# Substitutions in a minibinder against a rubredoxin-like protein

The target was a bacterial protein containing a rubredoxin-like domain. The site combined a helical stretch with neighbouring strands and loops, and a 69-residue minibinder lay against it using two helices. All structures and binding effects described here came from computation rather than measurement.

Target sequence: MKIFICKVCGHIAFNGAPNNCPVCGAPKSSFVQNDNIFKESAEKSKEASVKHIPAITVKKACGLIKEQTCTDVIVRIGATLHPMEEKHFITFLDGYVDYKYVERIHLSPAVQPAGCFHLKATGSKIQIIENCNVHGYWMAEAALS

Starting binder: GQEEEEFREELFRIYYQNFLELLEEALERRRRGEGGRAADEEELYAYYQLMKQAYPNQDFEEFDRFFAQ

Folding the sequences together gives this model.
């Protein structure tokens, strides 16, 4: 799998750099290829794995939006809760349906390392990518059905 | 497709290796008499459950018995 990272906003694109970053609009030239970005994080900070691998819960019956099809993807970082501190925090959660970007939830030290994606689209799997400003990129996947 | 499955399997292998190393460190602490604290085992169990949820097609039978104790 080829992996491209936007230098401006940290967005990850799979298998090719897009003409424009779907998060920040930066041109294709802003992407840098690093196929080992998740491996580097996991190998450099083995003890960090328990606090960084996203924990995903998929709820098919959305309690908030009942008028339309809605799938809730509830995320916390990680199996043990990650700190949210000025110099050490989860900066965002990016959601992908079948490796296609759908949404970024921006995080700050003022909030918990968690979020919920309210999906309209159908697909087979959700991928959640998070970035820690100290420990790098971590990813998990779950079935949507 | 095939490429996505291979990527998922590679990521599982990396995270699984980290889990094994953390488990070995916990077992070594027990052998030295430093004790496995309940909190350390809870974290390892949470990690194990996360791995099972994220990678349901992988075989965890050996570890199911370990955590059932």
């Amino acid at each position: 799998m080829k992996i491209f990272i936007c230098k401006v906003c940290g967005h990850i694109a799979f298998n090719g750099a897009p003409n424009n970053c779907p998060v920040c609009g930066a041109p294709k030239s802003s992407f840098v290829q690093n196929d080992n970005i998740f491996k580097e994080s996991a190998e450099k900070s083995k003890e960090a794995s328990v606090k960084h691998i996203p924990a995903i819960t998929v709820k098919k019956a959305c309690g908030l939006i009942k008028e339309q099809t809605c799938t809730d993807v509830i995320v916390r970082i990680g199996a043990t809760l990650h700190p949210m501190e000025e110099k050490h925090f989860i900066t965002f959660l990016d959601g992908y349906v079948d490796y296609k970007y759908v949404e970024r939830i921006h995080l700050s030290p003022a909030v918990q390392p968690a979020g919920c994606f309210h999906l309209k689209a159908t697909g087979s799997k959700i991928q959640i990518i998070e970035n820690c400003n100290v420990h790098g990129y971590w990813m998990a996947e779950a079935a949507l059905s | 497709g095939q490429e996505e499955e291979e990527f998922r399997e590679e990521l599982f292998r990396i995270y699984y290796q980290n889990f094994l190393e953390l488990l070995e460190e916990a077992l070594e602490r027990r052998r030295r008499g430093e004790g496995g604290r309940a909190a350390d085992e809870e974290e390892l169990y949470a990690y194990y459950q996360l791995m099972k949820q994220a990678y349901p097609n992988q075989d965890f039978e050996e570890f199911d018995r370990f955590f059932a104790q």

Each candidate was made from the best design so far and compared with it. Substitutions always refer to the binder.

## A54→S

A54→S, in helix 2, was expected to leave the complex about as stable as before. Alanine only grazed target E141, and serine grazed A140 as well. Neither small side chain engaged the surface, and alanine stayed.

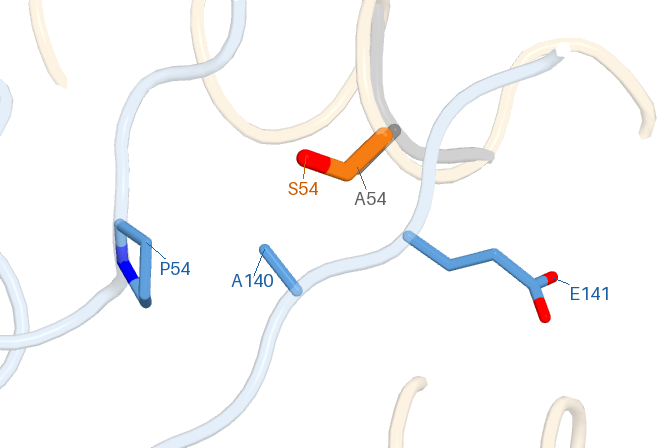
A54→S near target P54, A140 and E141, with the old side chain gray, the new one orange and target residues blue. The close-ups each come from a single predicted structure, whose polar contacts are dashed; the description keeps to bonds found in a majority of the models.

## E4→D and E21→R

With E4→D and E21→R in helix 1, predicted binding decreased. The shorter aspartate kept target Y99 but lost M1, while arginine still lay against target K46 but could not form glutamate's salt bridge. Either loss could have been responsible, and both substitutions were dropped.

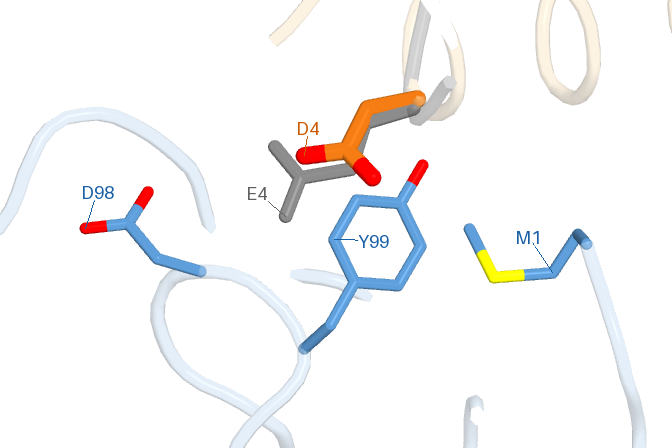
E4→D with target M1, D98 and Y99.

## E3→F and E43→Q

As far as modelled binding went, E3→F in helix 1 with E43→Q in helix 2 was about neutral. Phenylalanine, like the glutamate before it, merely brushed target M1. Glutamine touched target T80 more lightly, and binder A46 lost target A79. Neither substitution was kept.

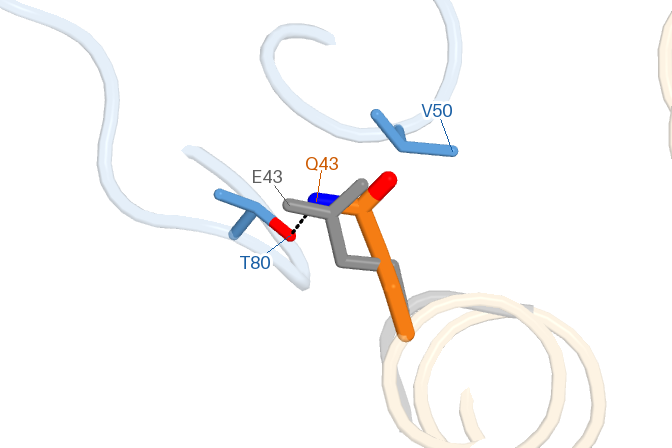
E43→Q with target V50 and T80.

## F7→W

F7→W, in helix 1, was expected to weaken the complex. Phenylalanine sat among target M1, I3, F14, F38, Y99 and M139, and tryptophan met the same residues. The contacts did not explain the loss, though the larger ring may have fitted this hydrophobic pocket less well. F7 stayed.

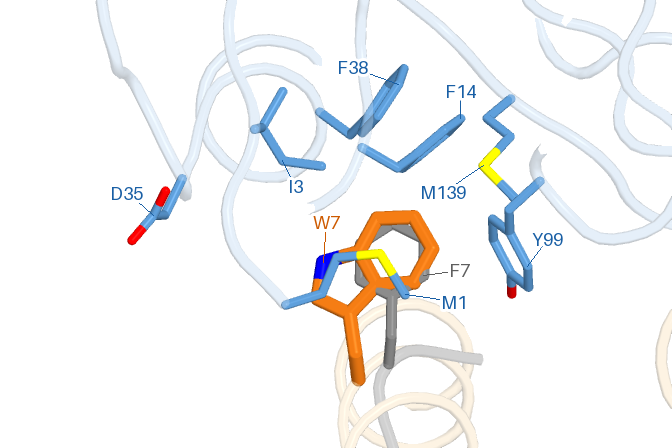
F7→W among target M1, I3, F14, F38, Y99 and M139.

## E34→P

E34→P increased predicted binding and was carried forward. Neither residue, in the loop between the helices, had a lasting target contact. Elsewhere, binder E43 gained a hydrogen bond to target T80, and binder L11 met target F38, although that contact had also appeared in rejected candidates. Proline restricts the backbone, so it may have helped by steadying the loop.

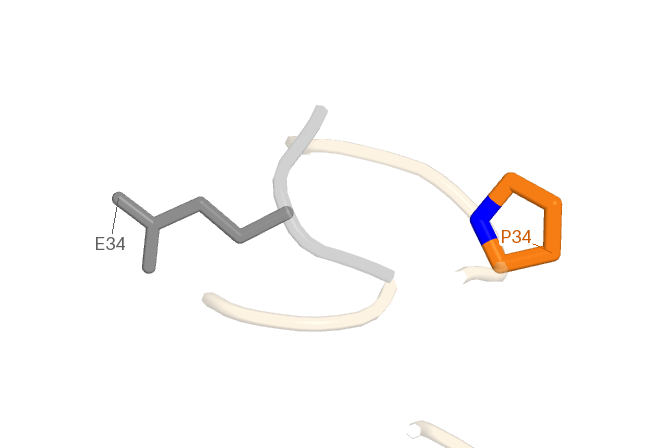
E34→P, with the old binder laid onto the new pose.

## I14→E and Y47→W

For modelled binding, I14→E in helix 1 with Y47→W in helix 2 was detrimental. Glutamate kept isoleucine's contact with target K39 and added A42, but brought a negative charge near target E43. Tyrosine had rested on target S49, V50 and I53, whereas tryptophan only skimmed I53 and A79.

Helix 2 also lost its hydrogen bonds to target T80 and the I56 backbone. Repulsion, excess bulk or both could have been at work, and the pair was discarded.

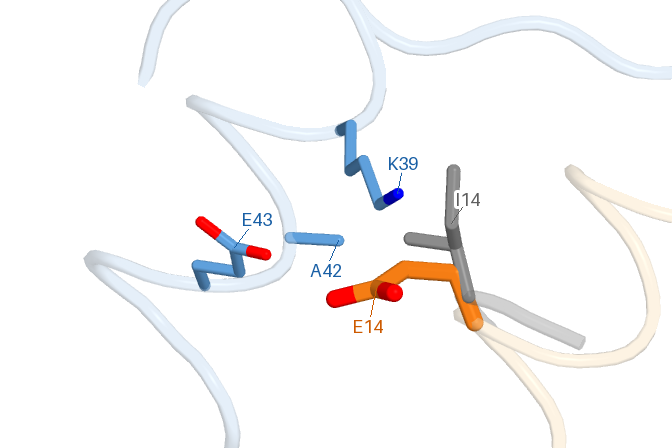
I14→E with target K39, A42 and E43.

## R8→E

R8→E, in helix 1, was expected to weaken the complex. Arginine had formed a salt bridge with target E141 while lying near the like-charged K125. Glutamate reversed that arrangement, bridging to K125 and sitting near E141, and added a hydrogen bond to target Y99.

The exchange looked even, but binder E43 lost its contact with target V50 and its bond to T80. Pairing with E141 may have positioned the binder better, and R8 was retained.

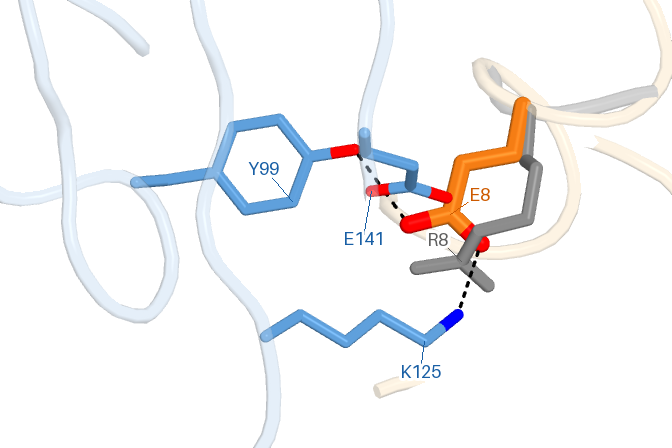
R8→E with target Y99, K125 and E141.

## E4→F

Predicted binding decreased with E4→F. The ring lay against target M1 and Y99 just as glutamate had, so the contacts offered no clear reason. Extra hydrophobic surface brought no benefit here, and E4 stayed.

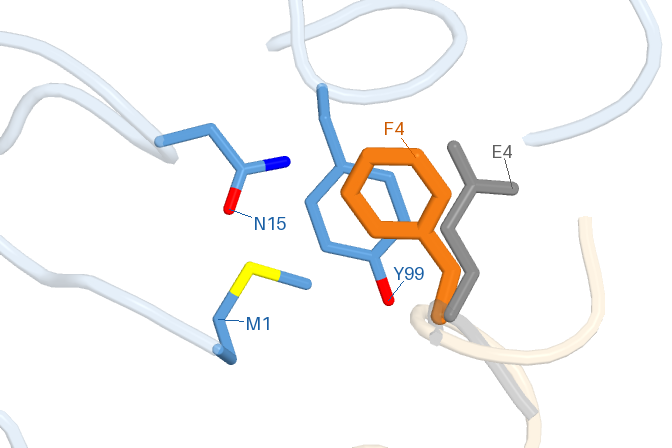
E4→F with target M1, N15 and Y99.

## Y15→F

In terms of computed binding, Y15→F in helix 1 was detrimental. The ring still met target A42, I53 and W138, but without the hydroxyl its hydrogen bond to the M139 backbone disappeared. Binder E4 also lost target M1. The missing bond was the likeliest cause, and tyrosine was kept.

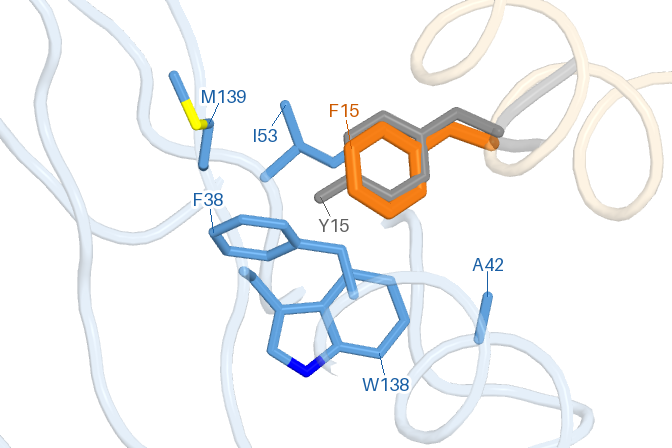
Y15→F with target F38, A42, I53, W138 and M139.

## E21→D and L22→H

Together, E21→D and L22→H in helix 1 were expected to weaken the complex. Aspartate kept the charge but hardly reached target K46, and the salt bridge was lost. Histidine, like leucine, made only glancing contact with target E47 and V50, adding a brush with K46. The shortened acid was a plausible cause but was not tested alone, and both were dropped.

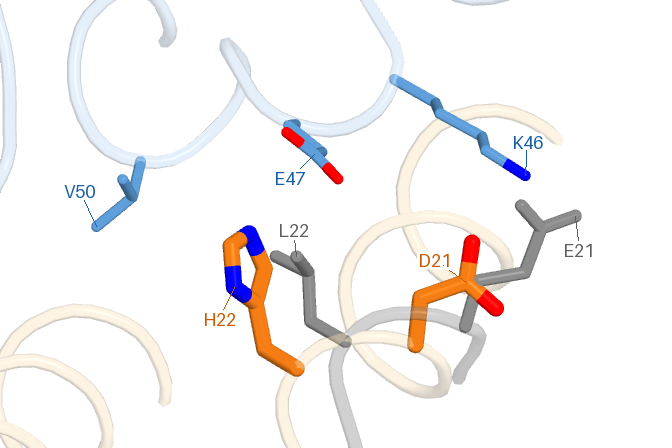
E21→D and L22→H with target K46, E47 and V50.

## E43→D and Y47→L

E43→D with Y47→L raised predicted binding, and both were carried forward. Aspartate stayed against target V50 and T80 without glutamate's hydrogen bond to T80, although later models showed that bond again. Leucine kept target S49 and V50 but gave up I53. The gain was not evident from the contacts. Smaller side chains may have let helix 2 sit more comfortably, but neither could be credited alone.

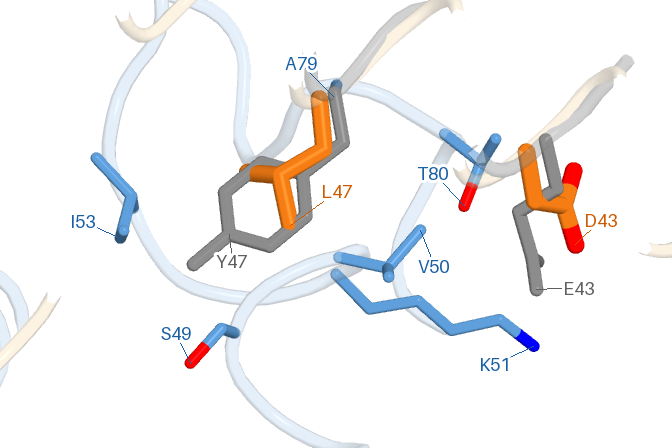
E43→D and Y47→L with target S49, V50, I53 and T80.

## Q2→E

For modelled binding, Q2→E was essentially neutral. Neither residue, at the start of helix 1, engaged the target, so the added charge had no partner there. Q2 stayed.

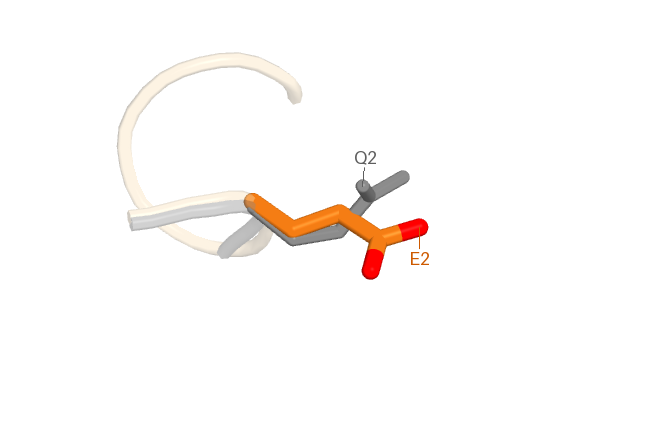
Q2→E, with no target residue close enough to draw.

## A54→L

A54→L was expected to strengthen the complex and joined the best design so far. Where alanine had only grazed target E141, leucine settled against A140. It probably supplied the reach and nonpolar surface that both alanine and serine lacked.

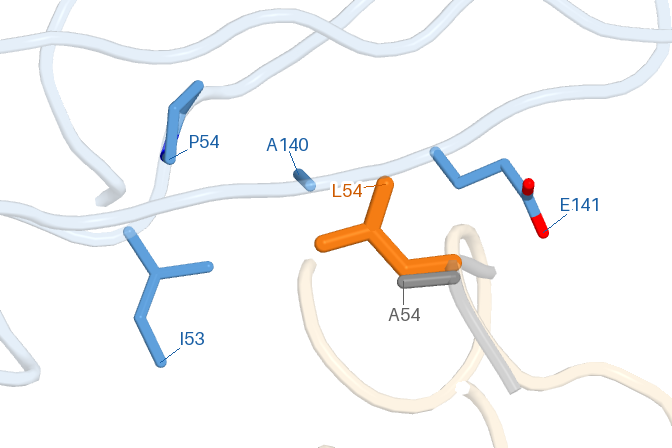
A54→L with target I53, P54, A140 and E141.

## L47→P

Predicted binding fell with L47→P. Proline kept target V50 and traded S49 for A79, while binder D43 lost both V50 and its hydrogen bond to T80. Binder F19 gained contacts with target S49, V50 and I53, suggesting a rearrangement. Proline lacks the amide hydrogen a helix needs and probably distorted helix 2, so leucine remained.

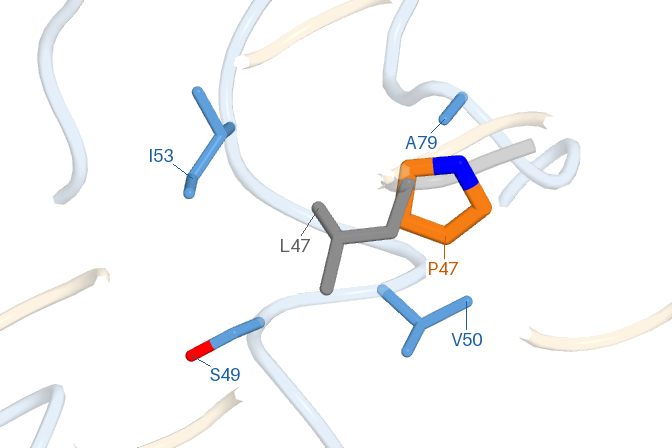
L47→P with target S49, V50, I53 and A79.

## Q49→K

As far as computed binding went, Q49→K made little difference. Although it lay in helix 2, neither glutamine nor lysine held any contact with the target. The substitution was not adopted.

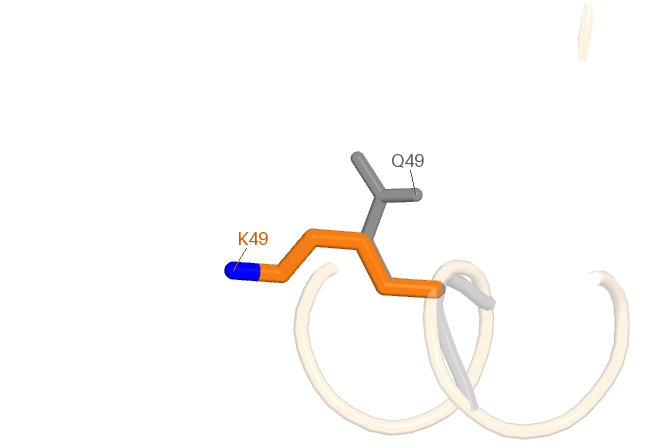
Q49→K, with no target residue close enough to draw.

## D43→V

D43→V was expected to weaken the complex. Valine lay against target V50 and T80 but could not make the hydrogen bond that aspartate now formed with T80. That suggested a preference for a polar side chain, consistent with the earlier tolerance of glutamine in a paired substitution. D43 stayed.

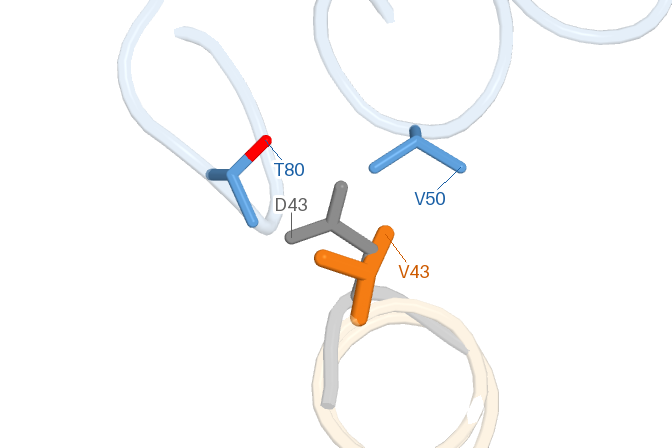
D43→V with target V50 and T80.

## E24→R

Predicted binding hardly changed with E24→R, in helix 1. Neither residue engaged the target. Nearby, binder L22 lost its contact with target K46 and binder E25 lost its salt bridge to it, at no evident cost. E24 was retained.

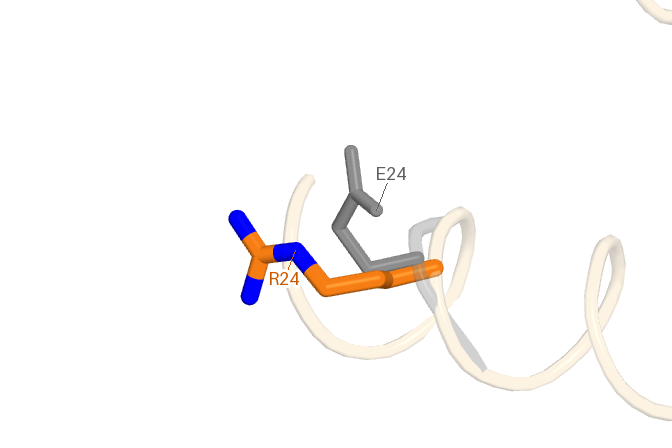
E24→R, with no target residue close enough to draw.

## L54→Q

For modelled binding, L54→Q was detrimental. Leucine's firm contact with target A140 gave way to light touches on I53, P54, A55, I56 and A140. Since glutamine is long but polar, reach alone seemed insufficient, and leucine was kept.

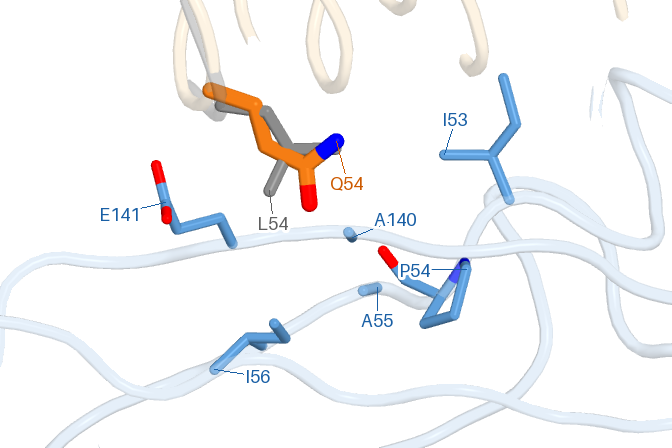
L54→Q with target I53, P54, A55, I56 and A140.

## D40→A

D40→A, in helix 2, was expected to leave the complex much as it was. Neither residue made a persistent target contact, so removing the charge cost no interaction across the interface. D40 stayed.

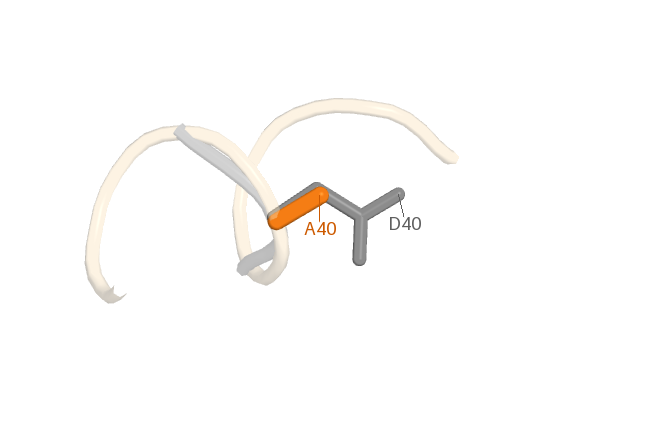
D40→A, with no target residue close enough to draw.

## The best design and what the target wanted

The best design carried E34→P, E43→D, Y47→L and A54→L. Its predicted binding was far better than that of the starting design, and its interface was modelled with confidence.

Final binder: GQEEEEFREELFRIYYQNFLELLEEALERRRRGPGGRAADEEDLYALYQLMKQLYPNQDFEEFDRFFAQ

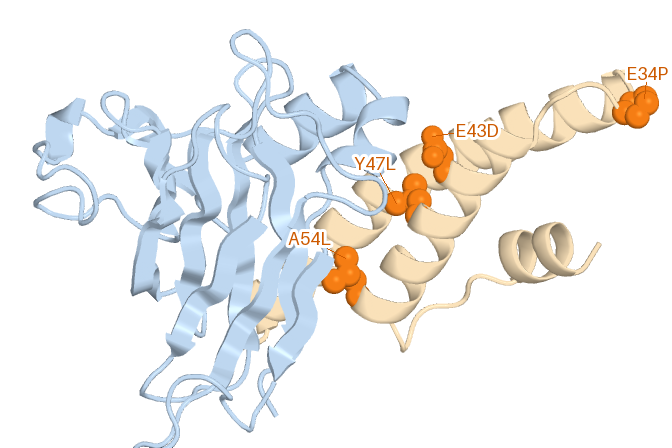
The final complex, with the target pale blue, the binder pale orange and side chains that differ from the start as orange spheres.

On helix 1, the predictions favored phenylalanine at 7 in the hydrophobic pocket around target F14, F38 and M139, and tyrosine at 15 for its bond to the M139 backbone. They also favored arginine at 8 beside target E141, glutamate at 4 and, less certainly, glutamate at 21 near target K46. Binder L11 against target M139, and N18 bonding to the A42 backbone and S49, contributed to the interface but were never varied.

On helix 2, the predictions favored aspartate at 43 by target T80 together with leucine at 47 against V50, and leucine at 54 against A140. The untested L50 and Q53 met target I53 and the I56 backbone, respectively. Proline suited loop position 34, while single substitutions at 2, 24, 40 and 49 mattered little.

The models argued against enlarging the ring at 7, adding one at 4, reversing the charge at 8 or removing the hydroxyl at 15. They likewise disfavored valine at 43, proline at 47 and a polar residue in place of leucine at 54.